Mutating a nanobody against a Cystobacter ferrugineus immunity protein

The target was the Immunity MXAN-0049 protein domain-containing protein, or possibly one domain of it: MARYFELMDDRQSTSRWHLGVPVDEQGQEIDPWQFKHGRWIDLEGVPRFPLDVRGDPLDYCWAAFSIPVVHERVVQLFERMDVRDVQFIPVRIEGNEEPCFILNALRIIQCIDDARCRRVEYWKPEDDRPDKLGQYRVVSGLRIDLAKVGDARVFRPWGWRVALIVSEDLKQAMDAEGITGTRFVEV

The starting binder was a 119-residue nanobody: EVQLVESGGGVVQPGGSLRLSCAASGSISSDYLMAWYRQAPGKQRELVALIYSNGKIKSADSVKGRFTISRVNAKDTVYLQMNSLRPEDTALYYCYMRQIYKYTLEWYWGQGTLVTVSS

The two are predicted to dock like this:
């Protein structure tokens, strides 16, 4: 059976750059949560990322609010493997001329295997968040039900959209290409 | 949405020539590139040559001096002229297009056209 991994950024390097909250061409902050909704985004300009901390560029990193930002090397890998269900949005990064993109995952899949996770908690009515009912408040030791994901290569779990999940073949390709900044945890 | 149609593949003897063509149609922006890639059996797909919308080109070292990419602007058609063909040029040749359209990156692959160089 295919294996799956949560893709996170590498926090071990002390010399890496850190990207801030993206702004539009007028300098107004862009809603940072829109990139977790699993929906195509119609933009009116090129997002710009400030450098909150100068440092070594990474091929894959989280900007503020865990927005996935990737170098063109990652895009080229996705193109060669014809990985669909993503939108790559051209961006500018302060002081950086290399082509970079927001990776916007377009699929949401209801796949969390509650029984196999180390701990799950749900939003409850007494939390006074009716917009969150039925969704997860806490997930630790994330595990997914492989029968529910089919042949998906990139997606976010329904109800826990902070997680970005990739297939094993994509993870292995990123490792073989030497993509910097990734950290993978099997789910 | 863009469609790519390739033609011109075939069987040729070493030292021979072929010309591949790829016609692009659909929603094409002014910010694009077109390219030829190839994939030999058991190998990864590799870039052969590319051409930008402004006419700039790049070619792989292995084909420089033998293969020439060119474009006809009025038709959004790209050609690959392949001269002095060698057995190692045998591969499935793919047309490729990448563009920025409405502030997002899109890419497209053709179905491929087979080139066989054998005596």
């Amino acid at each position: 059976m295919a294996r799956y991994f949560e893709l996170m950024d590498d926090r071990q390097s002390t010399s890496r750059w850190h990207l801030g909250v993206p702004v539009d061409e007028q300098g107004q902050e862009i809603d940072p949560w829109q990139f977790k909704h699993g929906r195509w985004i119609d933009l009116e300009g090129v997002p710009r990322f400030p450098l909150d901390v100068r440092g070594d560029p990474l091929d894959y990193c989280w900007a503020a609010f865990s927005i996935p930002v990737v170098h063109e090397r990652v895009v080229q890998l996705f193109e060669r493997m014809d990985v669909r269900d993503v939108q790559f949005i051209p961006v500018r990064i302060e002081g950086n001329e290399e082509p970079c993109f927001i990776l916007n995952a377009l699929r949401i899949i209801q796949c969390i295997d509650d029984a196999r996770c180390r701990r799950v908690e749900y939003w409850k009515p007494e939390d006074d968040r009716p917009d969150k009912l039925g969704q997860y408040r806490v997930v630790s030791g994330l595990r997914i039900d492989l029968a529910k994901v089919g042949d998906a290569r990139v997606f976010r779990p329904w109800g826990w959209r902070v997680a970005l999940i990739v297939s094993e073949d994509l993870k292995q390709a990123m490792d073989a290409e030497g993509i910097t900044g990734t950290r993978f945890v099997e789910v | 949405e863009v469609q790519l149609v390739e033609s011109g593949g075939g069987v040729v003897q070493p030292g021979g020539s072929l010309r591949l063509s790829c016609a692009a149609s659909g929603s094409i922006s002014s910010d694009y590139l077109m390219a030829w890639y190839r994939q030999a059996p058991g190998k990864q797909r590799e870039l052969v040559a590319l051409i930008y919308s402004n006419g700039k080109i790049k070619s792989a070292d292995s084909v420089k001096g033998r293969f020439t990419i060119s474009r006809v602007n009025a038709k959004d058609t790209v050609y690959l002229q392949m001269n002095s063909l060698r057995p190692e040029d045998t591969a499935l040749y793919y047309c490729y297009m990448r563009q920025i359209y409405k502030y997002t990156l899109e890419w497209y692959w053709g179905q491929g056209t087979l080139v066989t160089v054998s005596s």

The site comprised a target helix bearing Glu72, Val75 and Glu79, strands bearing Gln87, Phe88, Pro90 and Phe101, and loops including Trp40, Leu43 to Val46, and Asp82 to Arg84. The nanobody met it mainly through its CDR3 loop. Numbering is sequential along each chain, rather than by an antibody scheme. Nothing was measured; all structures and outcomes were computed. Each step mutated the binder and was compared with the working design, the best so far.

The first step was Y96R+R98V. The binder's Tyr96 had hydrogen-bonded to the target's Glu79, while Arg98 packed against Glu72 and formed salt bridges with both glutamates. The pair was predicted to be highly detrimental to binding. No reliable pose emerged. An arginine at 96 apparently could not make up for the side chains removed.

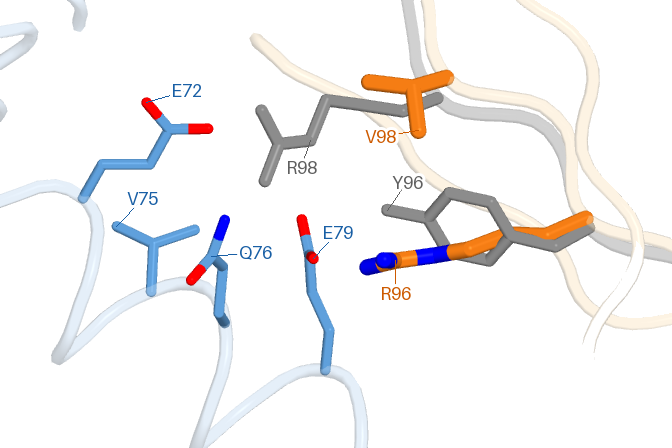
Y96R+R98V laid onto the earlier pose, with old side chains gray, new ones orange and the target's Glu72, Val75, Gln76 and Glu79 blue. In every panel, a dashed line is a polar contact in that particular model; the text follows the consensus of the predictions, so the two can differ.

Next came Y103R+T104L. Tyr103 had rested on the target's Leu43 to Val46 loop; Thr104 touched Trp40 and Gln87 and hydrogen-bonded to the Phe88 backbone. This variant's predicted hold was much weaker. Its placement was uncertain, and either the lost ring or the bulkier, hydroxyl-free leucine could have been responsible.

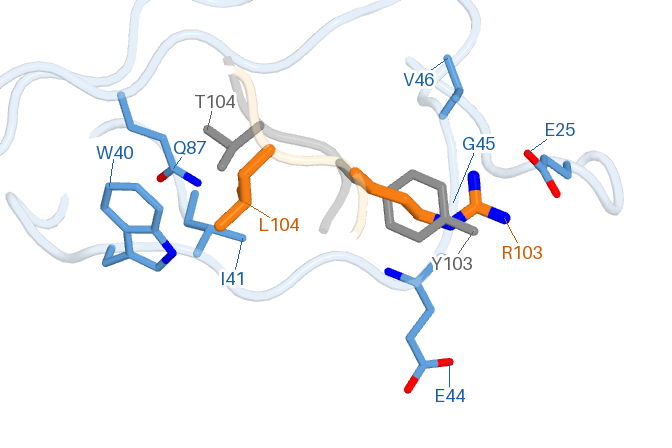
Y103R+T104L laid onto the earlier pose near Trp40, Glu44 to Val46, and Gln87.

R98N replaced the arginine that bridged the target's Glu72 and Glu79. The binder was predicted to fall far short of the working design. It had no dependable pose, plausibly because short, neutral asparagine offers neither the reach nor the charge to pair with those glutamates.

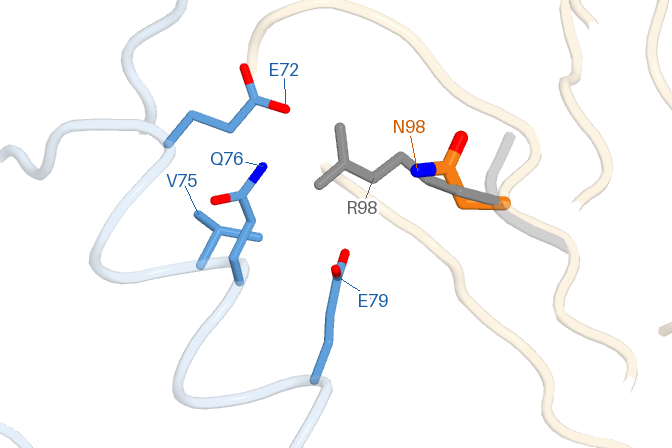
R98N laid onto the earlier pose beside Glu72 and Glu79.

Y103S+W107Y changed the loop-contacting tyrosine along with Trp107, which packed against the target's Glu79, Arg84 and Phe88 and hydrogen-bonded to Asp82. With both present, the hold was expected to loosen greatly. The complex could not be modelled convincingly. Both replacements were smaller and probably covered less surface, though their effects were inseparable.

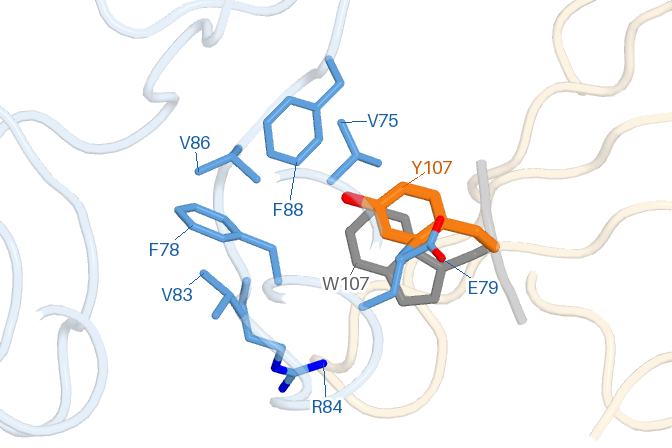
W107Y near Phe78, Glu79, Arg84 and Phe88.

Y96N+Y103F altered the tyrosines touching the target's Glu79 and its Leu43 to Val46 loop, respectively. The predicted effect on binding was strongly unfavorable. No pose was trustworthy. Phenylalanine removed only a hydroxyl while asparagine removed a whole ring, so this said little about Phe103 itself.

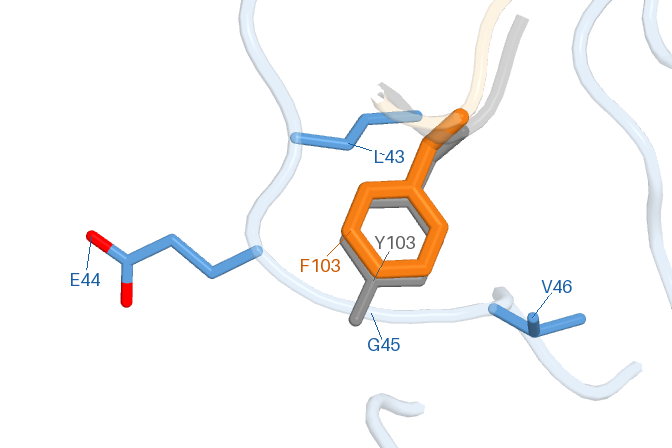
Y103F laid onto the earlier pose beside Leu43 to Val46.

T104Y replaced the threonine lying against the target's Trp40, Gln87 and Phe88 backbone. The variant's computed grip was far weaker. Its contacts were unresolved, but a large ring may simply not fit so close to the target strand.

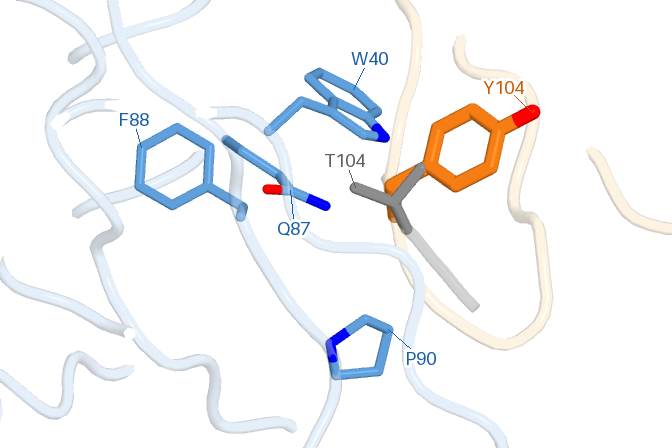
T104Y near Trp40, Gln87, Phe88 and Pro90.

Y96V exchanged the tyrosine hydrogen-bonded to the target's Glu79 for valine. This binder badly underperformed the working design in predicted binding. It found no settled pose. Valine lacks both the hydroxyl and the ring, and either loss might have mattered.

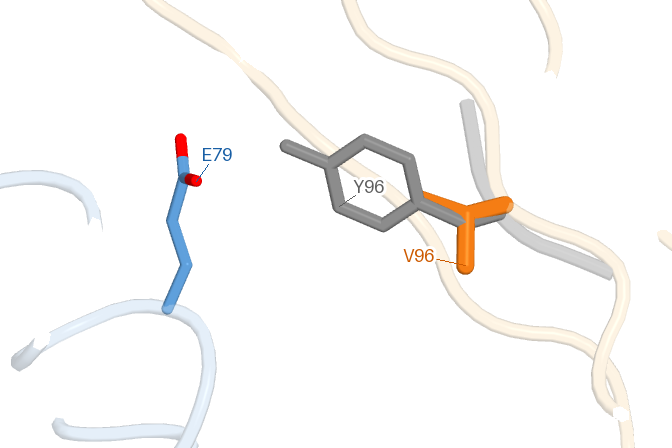
Y96V laid onto the earlier pose beside Glu79.

L105R changed a leucine that packed against the target's Val75 and Phe101 and shared a backbone hydrogen bond with Phe88. With arginine there, the hold was predicted to slacken sharply. No credible pose remained, probably because burying a charge among hydrophobic side chains is costly.

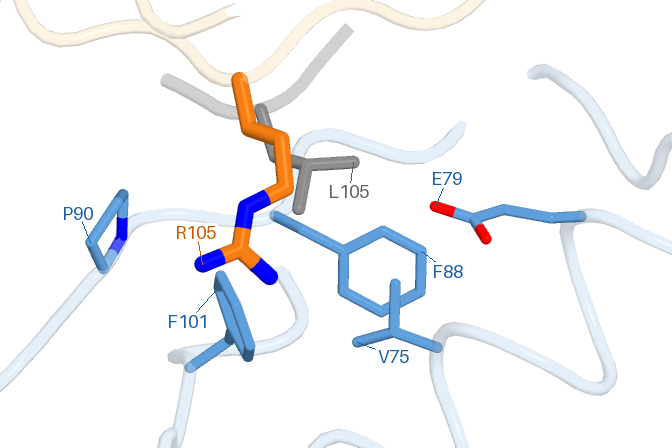
L105R laid onto the earlier pose among Val75, Phe88 and Phe101.

Y96D+Y103Q again replaced the tyrosines contacting the target's Glu79 and Leu43 to Val46 loop. The combination was computed to be very harmful to binding. The pose was indeterminate. Aspartate may have repelled Glu79, while glutamine offered the loop no flat ring.

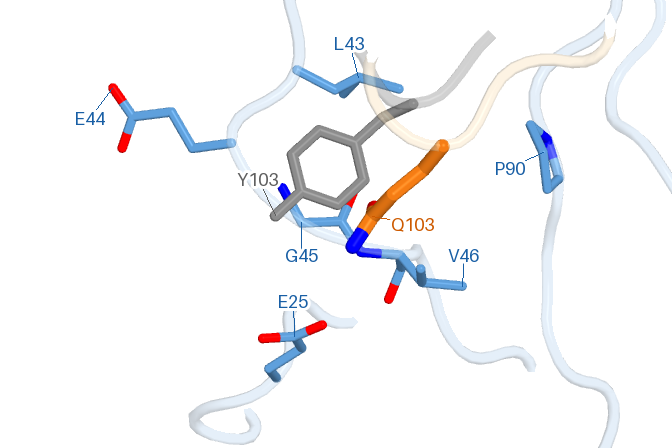
Y103Q laid onto the earlier pose near Leu43 to Val46 and Pro90.

L33K changed a CDR1 leucine that had no lasting contact with the target. The predicted hold was stronger, and this became the working design. Lys33 made no persistent contact either; the binder's Leu105 gained packing against Phe88, and Arg98 lost its packing against Glu72 but kept its salt bridges. These shifts did not clearly explain the gain, although positive charge may suit the acidic helix.

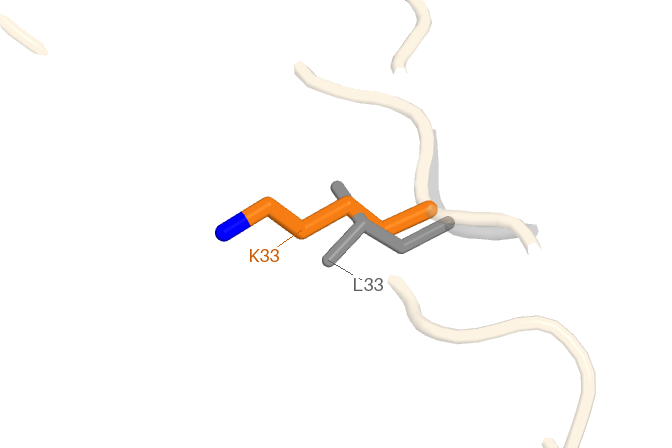
L33K, with no target residue close enough to draw.

K58E+L105I followed. Lys58, in CDR2, had no consistent target contact, whereas Leu105 touched Val75, Phe88 and Phe101. The variant was predicted to outbind the working design, and both mutations were kept. Glu58 also lacked steady contacts. Ile105 lost Val75 but retained both phenylalanines and the backbone bond, and the binder's Lys33 now formed a salt bridge with Glu72. That bridge may have helped, but neither mutation could be credited alone.

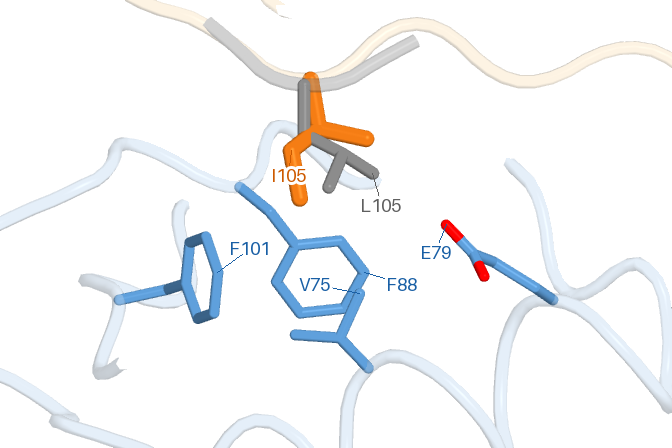
L105I near Val75, Glu79, Phe88 and Phe101.

Y103E+I105L replaced the tyrosine on the target's Leu43 to Val46 loop and the isoleucine against Phe88 and Phe101. Together they were expected to loosen the hold greatly. Glu103 touched only Gly45, Leu105 traded Phe88 packing for Val75, and the binder's Lys33 lost its salt bridge, though Arg98 gained packing against Glu79. Since leucine had served earlier, Glu103 was the likelier cause, covering little of the loop and bringing negative charge toward the target's Glu44.

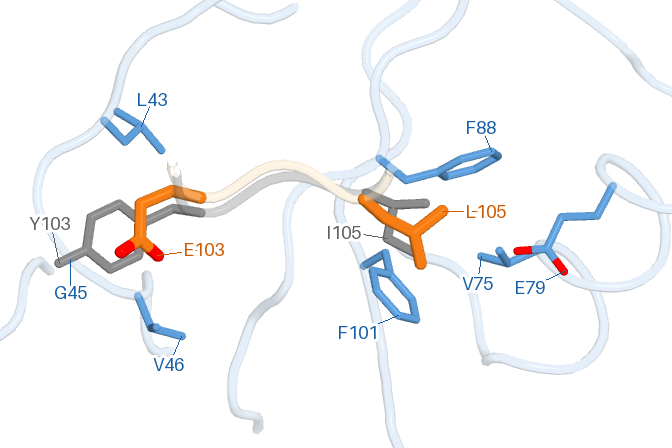
Y103E+I105L near Leu43, Gly45, Val46, Val75, Phe88 and Phe101.

I100M+Y103D changed Ile100, which packed against the target's Pro90, and the loop-covering Tyr103. The pair was likely, by the prediction, to damage binding severely. No clear pose resulted. Aspartate plausibly shared glutamate's drawbacks, leaving methionine's effect unknown.

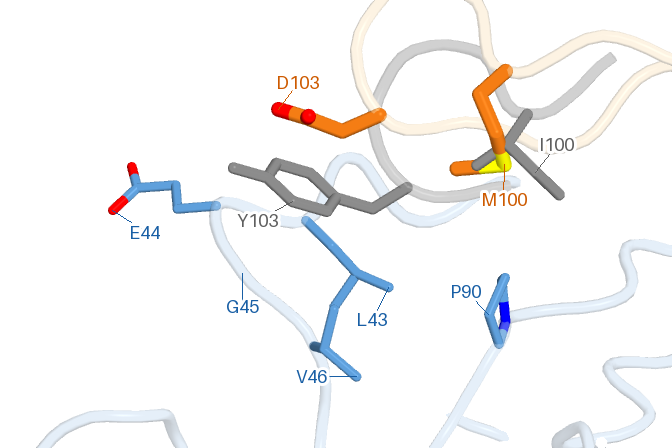
I100M+Y103D laid onto the earlier pose near Leu43 to Val46 and Pro90.

R98K put lysine in place of the arginine bridging the target's Glu72 and Glu79. The modelled hold was much weaker. The binder could not be placed reliably despite keeping its charge, suggesting that arginine's broad guanidinium group was needed to engage both carboxylates.

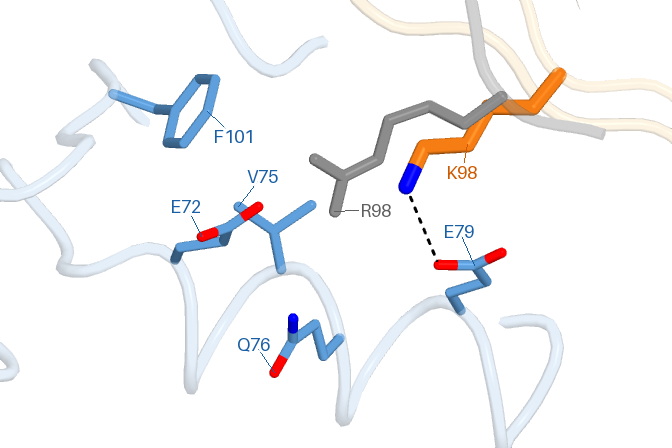
R98K near Glu72, Val75, Gln76 and Glu79.

Y96N was tried alone, on a tyrosine that by now both packed against and hydrogen-bonded to the target's Glu79. Predicted binding fell far below that of the working design. No firm pose appeared. Asparagine can hydrogen-bond, but probably lacked the ring's reach and surface.

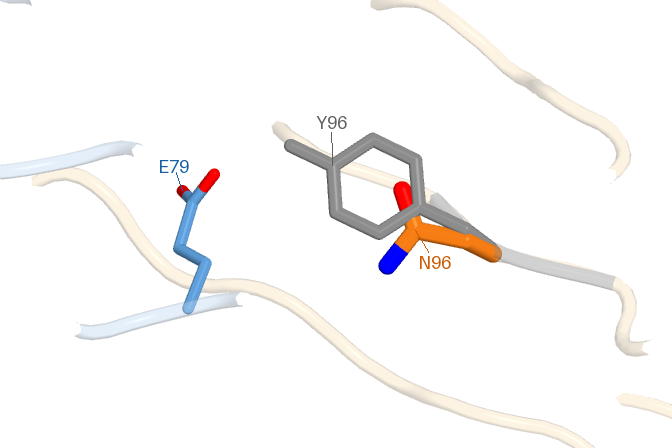
Y96N laid onto the earlier pose beside Glu79.

Y96F+T104S altered that same tyrosine and Thr104, which touched the target's Trp40 and hydrogen-bonded to Gln87 and the Phe88 backbone. With these mutations the hold was predicted to tighten, and both were kept. Phe96 packed against Glu79 without a hydrogen bond. Ser104 retained Trp40 and Gln87 but lost the Phe88 bond, while the binder's Ile105 gained Val75. The ring at 96 thus seemed more important than its hydroxyl, although the source of the gain remained unclear.

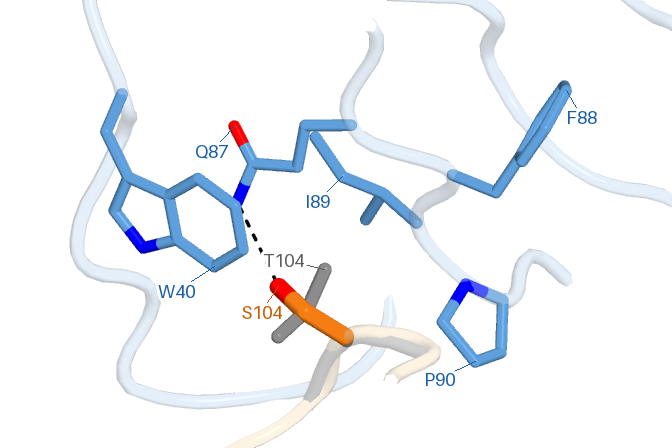
T104S near Trp40, Gln87, Phe88 and Pro90.

The best design carried L33K+K58E+Y96F+T104S+L105I, had a confidently modelled interface, and was predicted to bind far better than the start: EVQLVESGGGVVQPGGSLRLSCAASGSISSDYKMAWYRQAPGKQRELVALIYSNGKIESADSVKGRFTISRVNAKDTVYLQMNSLRPEDTALYYCFMRQIYKYSIEWYWGQGTLVTVSS

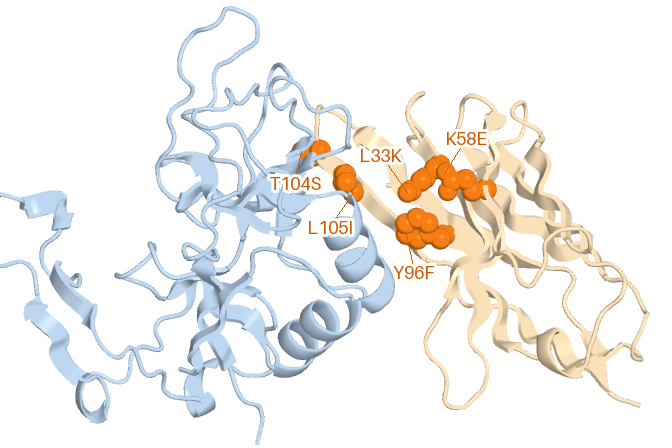
The final complex, target pale blue and binder pale orange, with mutated side chains as orange spheres.

Against this target, the predictions favored a CDR3 combining charge pairing with close packing. Facing the acidic helix, they favored binder Arg98 between Glu72 and Glu79, Lys33 near Glu72, and an aromatic ring at 96 against Glu79. Along the strand, they favored a small hydroxyl-bearing residue at 104 beside Trp40 and Gln87, and a branched hydrophobic residue at 105 among Val75, Phe88 and Phe101. Binder Ile100 on Pro90, Tyr103 on the Leu43 to Val46 loop, and Trp107 against Arg84 and Phe88 appeared worth keeping, though none was mutated alone; the framework's Tyr37 and Trp109 added untested contacts with Arg80 and Glu79, respectively. The changes to avoid, by these predictions, were replacing Arg98, even with lysine, losing the ring at 96, adding bulk at 104, burying charge at 105 and, less certainly, putting an acid at 103.